The starting design is a helical minibinder of 81 residues, set against the cyanobacterial large ribosomal subunit protein bL25.

Target: MELTIECKSRDPKAKPNALRRQGLLPVVLYGHDGTESVSLTVDQHAADMLLRKAAVNNTMIDLQIPDMSWNGKALLREVQSHPWKNLVYHLSFFAVKAQDAVEVGVALNFVGEPTGVKNEGGVLNTEVNEVTVKCKAIDIPETIDVDVSGLSVGDSLTVADLVLPEGAVVAGDQTQTVATVLQGRMAETGDGDSPTAAAAEPLAAE

Starting design: NREFYDFVESFIDNYLQSDEDPTRRQLRRFRRRALRVYGRAFGPEYGRRLRRFFRRQEGEKDSDAFFLAFNRITKEFLREQ

Predicted starting complex, target first:
Amino acid sequence: MELTIECKSRDPKAKPNALRRQGLLPVVLYGHDGTESVSLTVDQHAADMLLRKAAVNNTMIDLQIPDMSWNGKALLREVQSHPWKNLVYHLSFFAVKAQDAVEVGVALNFVGEPTGVKNEGGVLNTEVNEVTVKCKAIDIPETIDVDVSGLSVGDSLTVADLVLPEGAVVAGDQTQTVATVLQGRMAETGDGDSPTAAAAEPLAAE
Amino acid sequence: NREFYDFVESFIDNYLQSDEDPTRRQLRRFRRRALRVYGRAFGPEYGRRLRRFFRRQEGEKDSDAFFLAFNRITKEFLREQ
């Protein structure tokens, strides 16, 4: 899937909210020429359409800047938005080449039904939904399948147990738990303190 | 926490969505209130993290960049809850 977005250069001193009131969204691109950044704008509607399809910190974008005669691949690194409303204020892109090593977020797709759930009355608890991986920009996986079918009550999978595509390695703590099969309903009713326990750390997907 | 949400909405309306640079006094008042409100909402560890954030931002002359960075750390704190 190839996503494309067209941007125009802007004066870095241009008033950002005046731009937003005109239907333009401030954007920055870095990594295209060493450490310097380029200040850009993009049509607000085009940005909204892109964001419906792109995964932040994972999706590669074909970025076109006609007034600079520049086209290249960029990773959507950050979306600045209202903390709880769907209002976008700023986008950040990082220019990448196909062979560059990048660190990206990859969603976990849990597949199968655990033996502990099917046969033992357990409940599957997915503790993380995403892992950070290092890979070549051309080889970014969209998801990693995690087979949970072999888990019994009391079993867990860690980051070390993940099966990664060729060329991808996990960045971070390999001992972190990704999924656990917990004992069923009666135990959960008596233990309401799960957010700080190892079994139920909430992940902020935002 | 109603005080936190009111503070964030006020921050967005009055500072993030303004192209006028705040005065030095306005920034000092903003930082003090943010530290109080966030300390109450998230606890003392987060208050210390916010204080470190403000220290790192002391050289930032671009108001939009500063307030976007503050919005970023606000979202980070919310995500960790």

The binder meets the target mainly through helices 1 and 4. Its Tyr5, Val8, Glu9 and Leu78 gather around Trp84 in a target loop, while its Leu16 rests on target Tyr89. Helix 4 runs along the target strand bearing Glu78, Gln80 and Ser81, and binder Asp19 and Asp64 form salt bridges with target Arg21 and Arg20, respectively. Every structure and outcome here is a computed prediction, not a laboratory measurement.

## Trial 1: Gln26 to Glu

Binder Gln26, in helix 2, has no lasting contact with the target. Were the binder to take on Gln26 to Glu, the predicted result would be a loss of binding. The glutamate also stays clear of the target, so the contacts leave the loss unexplained.

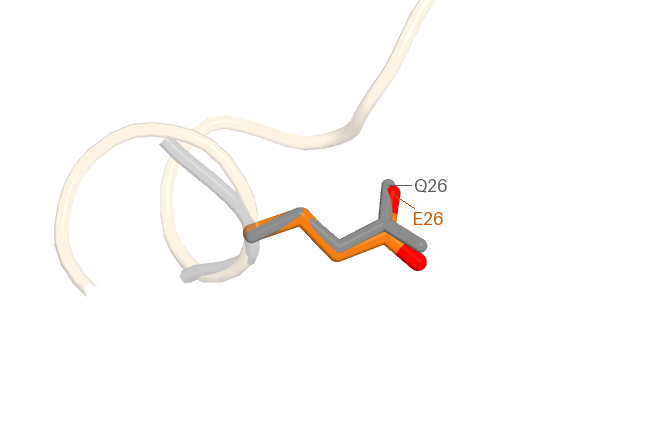
Gln26 to Glu, with the old binder overlaid on the new pose, the old side chain gray and the new one orange; target residues, blue in close-ups, are too distant to appear. Only one of the repeated predictions is pictured each time, with dashes for its possible hydrogen bonds; the discussion ignores those that don't recur across predictions.

## Trial 2: Ser10 to Asn, Lys75 to Glu

Binder Ser10, in helix 1, makes no regular target contact, while Lys75, in helix 4, hydrogen-bonds to target Ser81 and lies against Pro83. The double variant shows poorer predicted binding. It cannot be placed reliably on the target. Glutamate cannot replace lysine as a hydrogen-bond donor, which may matter, but either edit could be responsible.

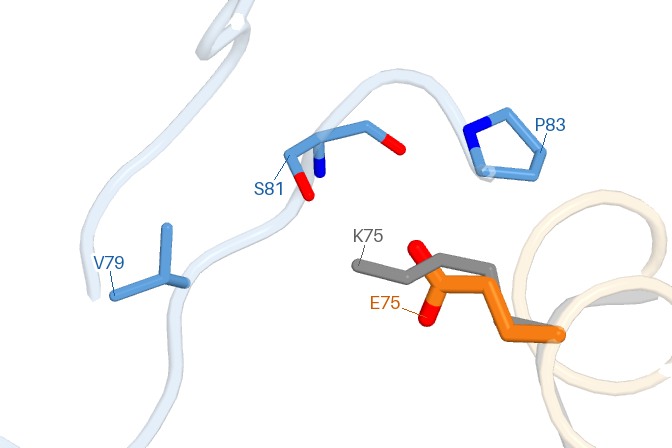
Lys75 to Glu, with target Val79, Ser81 and Pro83.

## Trial 3: Gln17 to Leu, Arg79 to Trp

Binder Gln17, in helix 1, only grazes target Asn17 and Tyr89, and Arg79, in helix 4, stands apart from the target. Predicted binding by this variant resembles that of the best design so far, and the edits are not kept. Leu17 packs against both target residues and hydrogen-bonds through its backbone to Asn17, while Trp79 finds no partner. Added contact evidently need not bring a net gain.

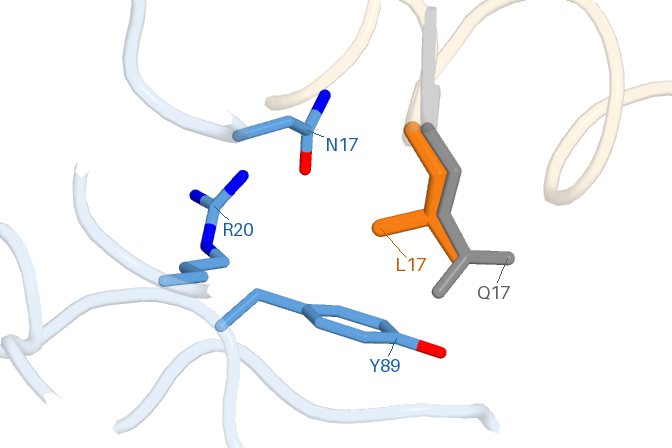
Gln17 to Leu, with target Asn17, Arg20 and Tyr89.

## Trial 4: Val8 to Met

Binder Val8, in helix 1, sits against target Trp84. Against the best design so far, the Val8 to Met variant loses heavily on predicted affinity. No dependable pose emerges. The space beside the tryptophan probably suits a compact side chain better than a long, flexible one.

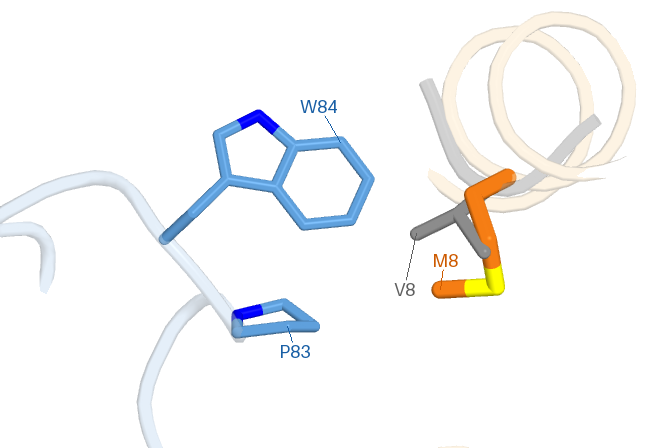
Val8 to Met, with target Pro83 and Trp84.

## Trial 5: Leu68 to Met, Lys75 to Pro

In helix 4, binder Leu68 packs against target Gln80 and His90 and hydrogen-bonds to Gln80 through its backbone; Lys75 engages target Ser81 and Pro83. Once both edits are made, the binder is expected to grip the target far more loosely than the best design so far does. Its position becomes uncertain. Proline lacks lysine's donor group and tends to break helices, a plausible cause, though the methionine may also contribute.

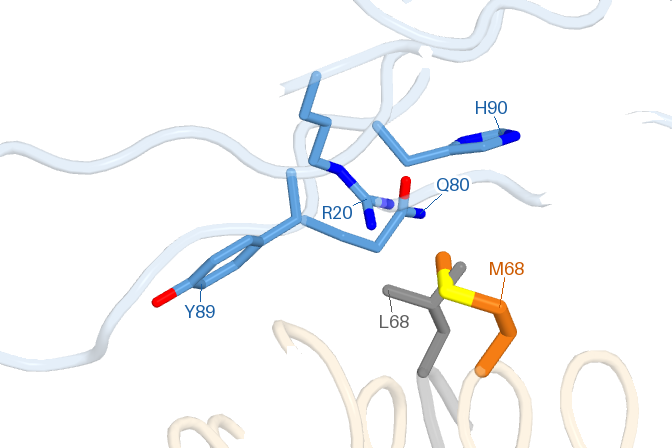
Leu68 to Met, with target Arg20, Gln80, Tyr89 and His90.

## Trial 6: Ile12 to Tyr, Asp64 to Glu

Binder Ile12, in helix 1, touches target His82. Asp64, in helix 4, rests on target Pro16 and pairs with Arg20. Were the binder to take on both edits, the predicted result would be a large improvement in binding, and this variant becomes the best design so far.

Tyr12 reaches target Pro83 and Tyr89 as well as His82, while Glu64 keeps the aspartate's contacts. Binder Tyr15 gains packing and a backbone hydrogen bond with target Asn17, and the Leu16 backbone bonds to target Arg21, although Asp19 loses its bond to the Asn17 backbone. The broad aromatic ring may fill space that isoleucine leaves open, but this trial alone cannot separate the edits.

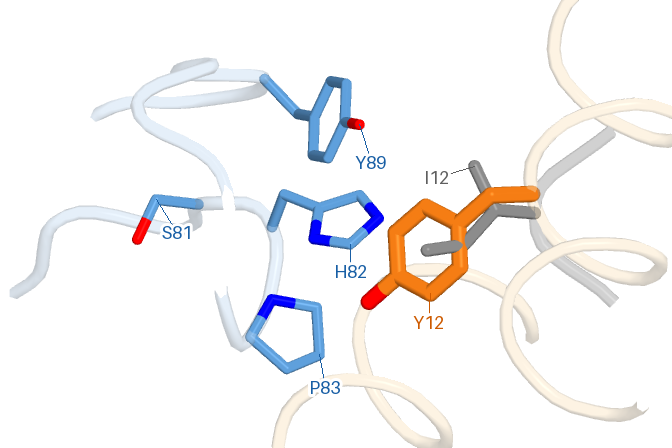
Ile12 to Tyr, with target Ser81, His82, Pro83 and Tyr89.

## Trial 7: Phe67 to Leu, Arg72 to Phe

In helix 4, binder Phe67 lies against target Tyr89, and Arg72 forms a salt bridge with target Glu78. The double variant shows much poorer predicted binding. It has no trustworthy pose. An aromatic ring and a charge partner are removed together, and either could account for the decline.

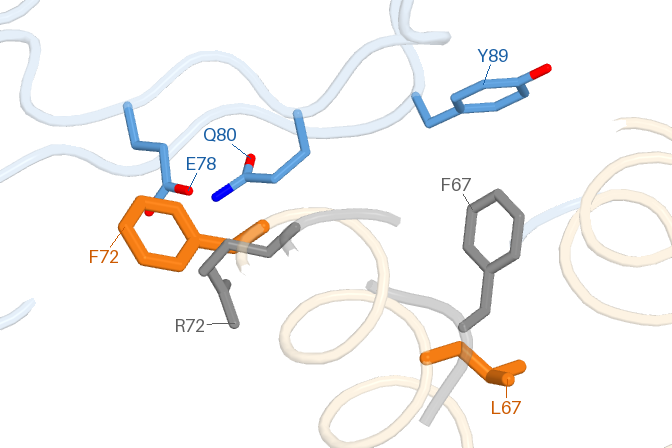
Arg72 to Phe and Phe67 to Leu, with target Glu78, Gln80 and Tyr89.

## Trial 8: Tyr5 to Arg, Tyr12 to Ile

In helix 1, binder Tyr5 leans on target Trp84, and Tyr12 spans target His82, Pro83 and Tyr89. Predicted binding by this variant trails that of the best design so far. Arg5 still meets Trp84, but Ile12 reaches only His82. Binder Tyr15 and Leu16 lose their recently gained contacts, while others form along the helix. This fits a preference for tyrosine at position 12, though the arginine may share the blame.

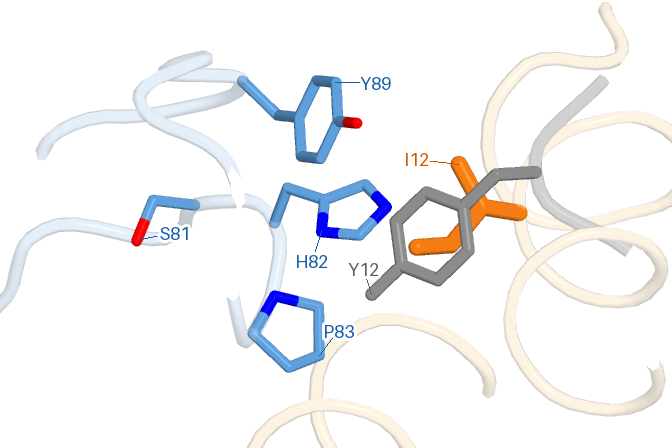
Tyr12 to Ile, with target Ser81, His82, Pro83 and Tyr89.

## Trial 9: Thr74 to Ile

Binder Thr74, in helix 4, just brushes target Pro83. Against the best design so far, the Thr74 to Ile variant loses by a wide margin on predicted affinity. Isoleucine makes the same faint contact, but helix 1 trades the Tyr15 and Leu16 links to target Asn17 and Arg21 for others through Tyr12 and Gln17. The extra bulk may shift the binder's helices, though the local contacts offer no explanation.

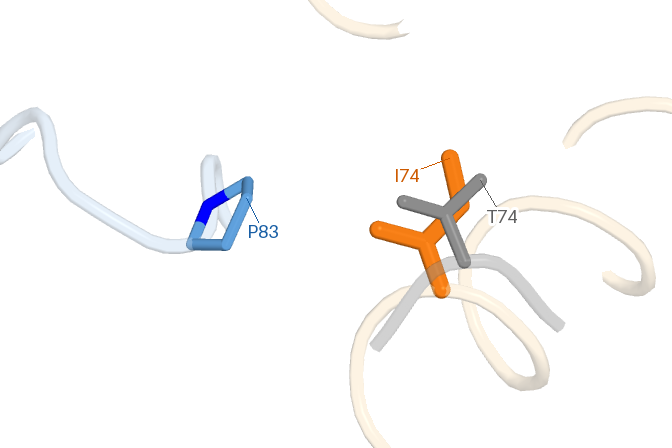
Thr74 to Ile, with target Pro83.

## Trial 10: Phe42 to Leu

Binder Phe42, in helix 2, lies outside the interface. Once Phe42 to Leu is made, the binder is expected to grip the target much more loosely than the best design so far does. Leucine does not reach the target either, yet the same Tyr15 and Leu16 links give way to others. The effect is presumably indirect, perhaps through the binder's internal packing.

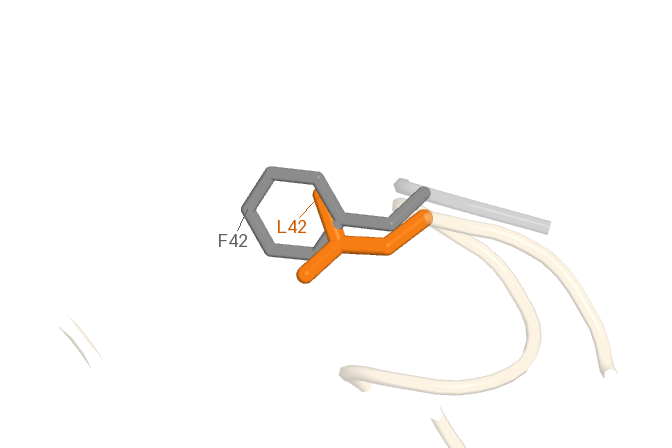
Phe42 to Leu, with no target residue near enough to draw.

## Trial 11: Tyr5 to Asn, Asn71 to Gln

Binder Tyr5 packs against target Trp84, while Asn71, in helix 4, hydrogen-bonds to target Gln80 and the Ser81 backbone. Were the binder to take on both edits, the predicted result would be a large loss of binding. The complex cannot be modelled with confidence. Asparagine offers Trp84 little surface, and glutamine may overshoot the hydrogen-bonding partners, but neither edit is tested alone.

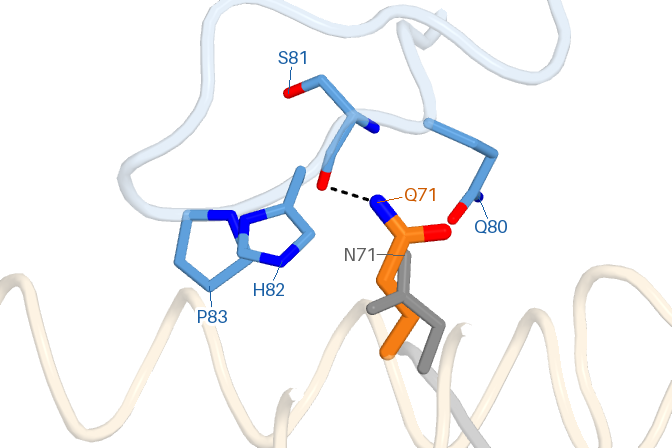
Asn71 to Gln, with target Gln80, Ser81, His82 and Pro83.

## Trial 12: Arg72 to Tyr

Binder Arg72 pairs with target Glu78. The Arg72 to Tyr variant shows far poorer predicted binding. Tyrosine lies against Glu78 without a salt bridge, and the binder's Leu68 backbone loses its bond to target Gln80, among other shifts. Together with the phenylalanine of trial 7, this suggests that Glu78 needs a positive partner, for which a ring is no substitute.

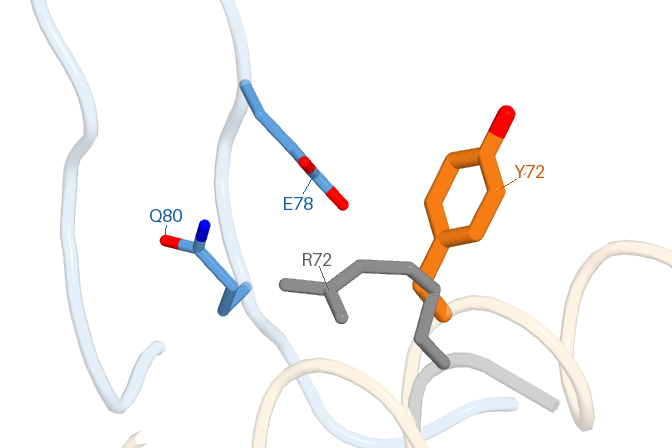
Arg72 to Tyr, with target Glu78 and Gln80.

## Trial 13: Tyr12 to Trp

Binder Tyr12 covers target His82, Pro83 and Tyr89. Predicted binding by the Tyr12 to Trp variant trails that of the best design so far. Tryptophan keeps these contacts and adds Ser81, but binder Tyr15 and Leu16 lose their links to target Asn17 and Arg21 as others form. The larger ring may nudge helix 1 aside, which would place tyrosine's size between too little and too much.

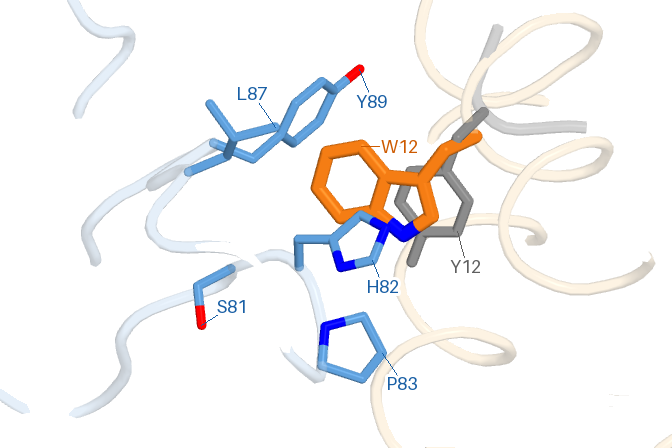
Tyr12 to Trp, with target Ser81, His82, Pro83, Leu87 and Tyr89.

## Trial 14: Glu64 to Asp

Binder Glu64 rests on target Pro16 and forms a salt bridge with Arg20. Against the best design so far, the Glu64 to Asp variant wins on predicted affinity and takes its place. The contacts are unchanged and do not explain the gain, though the shorter acid may hold the salt bridge with less loss of flexibility. This reversal also points to Tyr12 as the source of the improvement in trial 6.

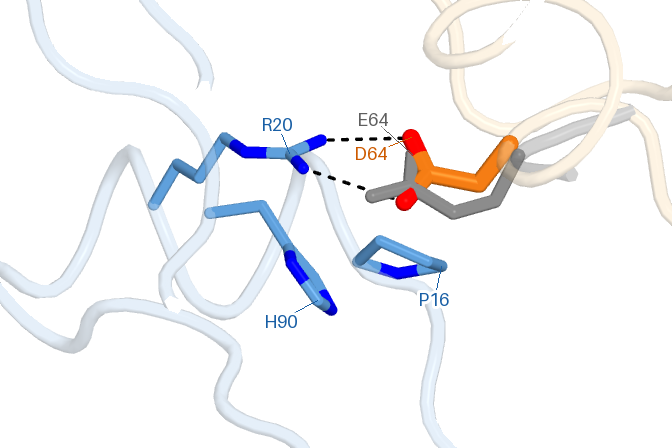
Glu64 to Asp, with target Pro16, Arg20 and His90.

## Trial 15: Leu68 to Ile

Binder Leu68 packs against target Gln80 and His90, its backbone bonded to Gln80. Once Leu68 to Ile is made, the binder is expected to grip the target far more loosely than the best design so far does. Isoleucine keeps the packing but loses the hydrogen bond. Binder Asp64 also loses its salt bridge with target Arg20, although Asp21 gains one with target Lys15. As the methionine variant also fares badly, leucine's particular shape may be what seats helix 4.

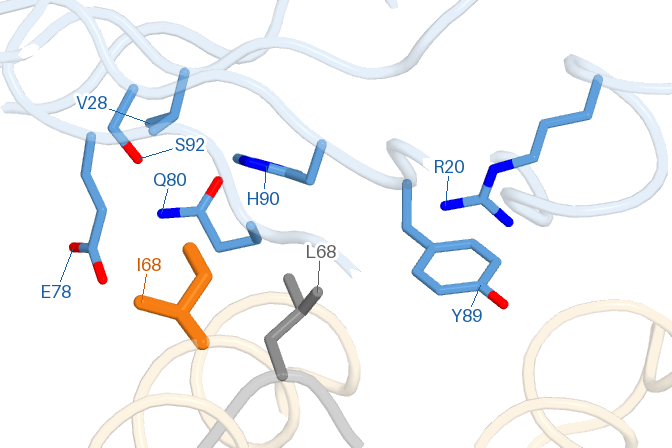
Leu68 to Ile, with target Arg20, Val28, Glu78, Gln80, Tyr89, His90 and Ser92.

## What the target wants from a binder

The best design overall comes from trial 14 and differs from the start only by Ile12 to Tyr. Its interface is modelled with confidence, and its predicted binding is far better than the starting design's.

Final design: NREFYDFVESFYDNYLQSDEDPTRRQLRRFRRRALRVYGRAFGPEYGRRLRRFFRRQEGEKDSDAFFLAFNRITKEFLREQ

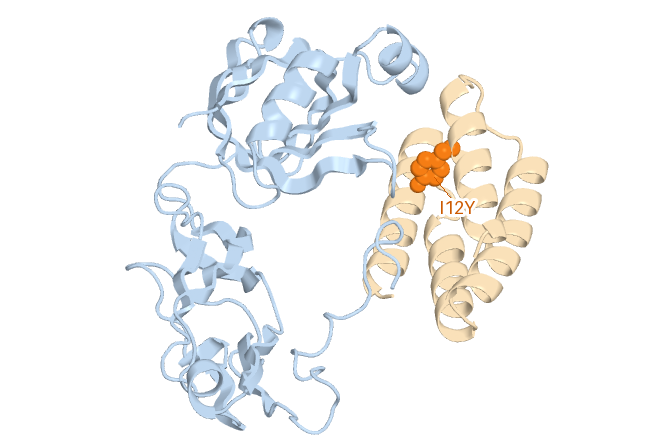
The final complex, with the target pale blue, the binder pale orange and the side chain that differs from the start as orange spheres.

The predictions favor tyrosine at binder position 12, spanning target His82, Pro83 and Tyr89. They favor a largely nonpolar surround for target Trp84, supplied by Phe4, Tyr5, a compact Val8, the side chain of Glu9, and Leu78. The binder's stretch from Tyr15 to Asp19 holds target Asn17 and Arg21.

On helix 4, they favor a short acid at position 64 for target Arg20, leucine at 68 against Gln80 and His90, and a positive side chain at 72 for Glu78. Phe67 against target Tyr89, and Asn71 and Lys75 as hydrogen-bonding partners of Ser81, also appear worth keeping, though each is changed only alongside another edit.

The predictions disfavor methionine at 8, tryptophan at 12, isoleucine at 68 or 74, and an aromatic ring at 72. Positions away from the target also call for care, since the edits at Gln26 and Phe42 both weaken predicted binding.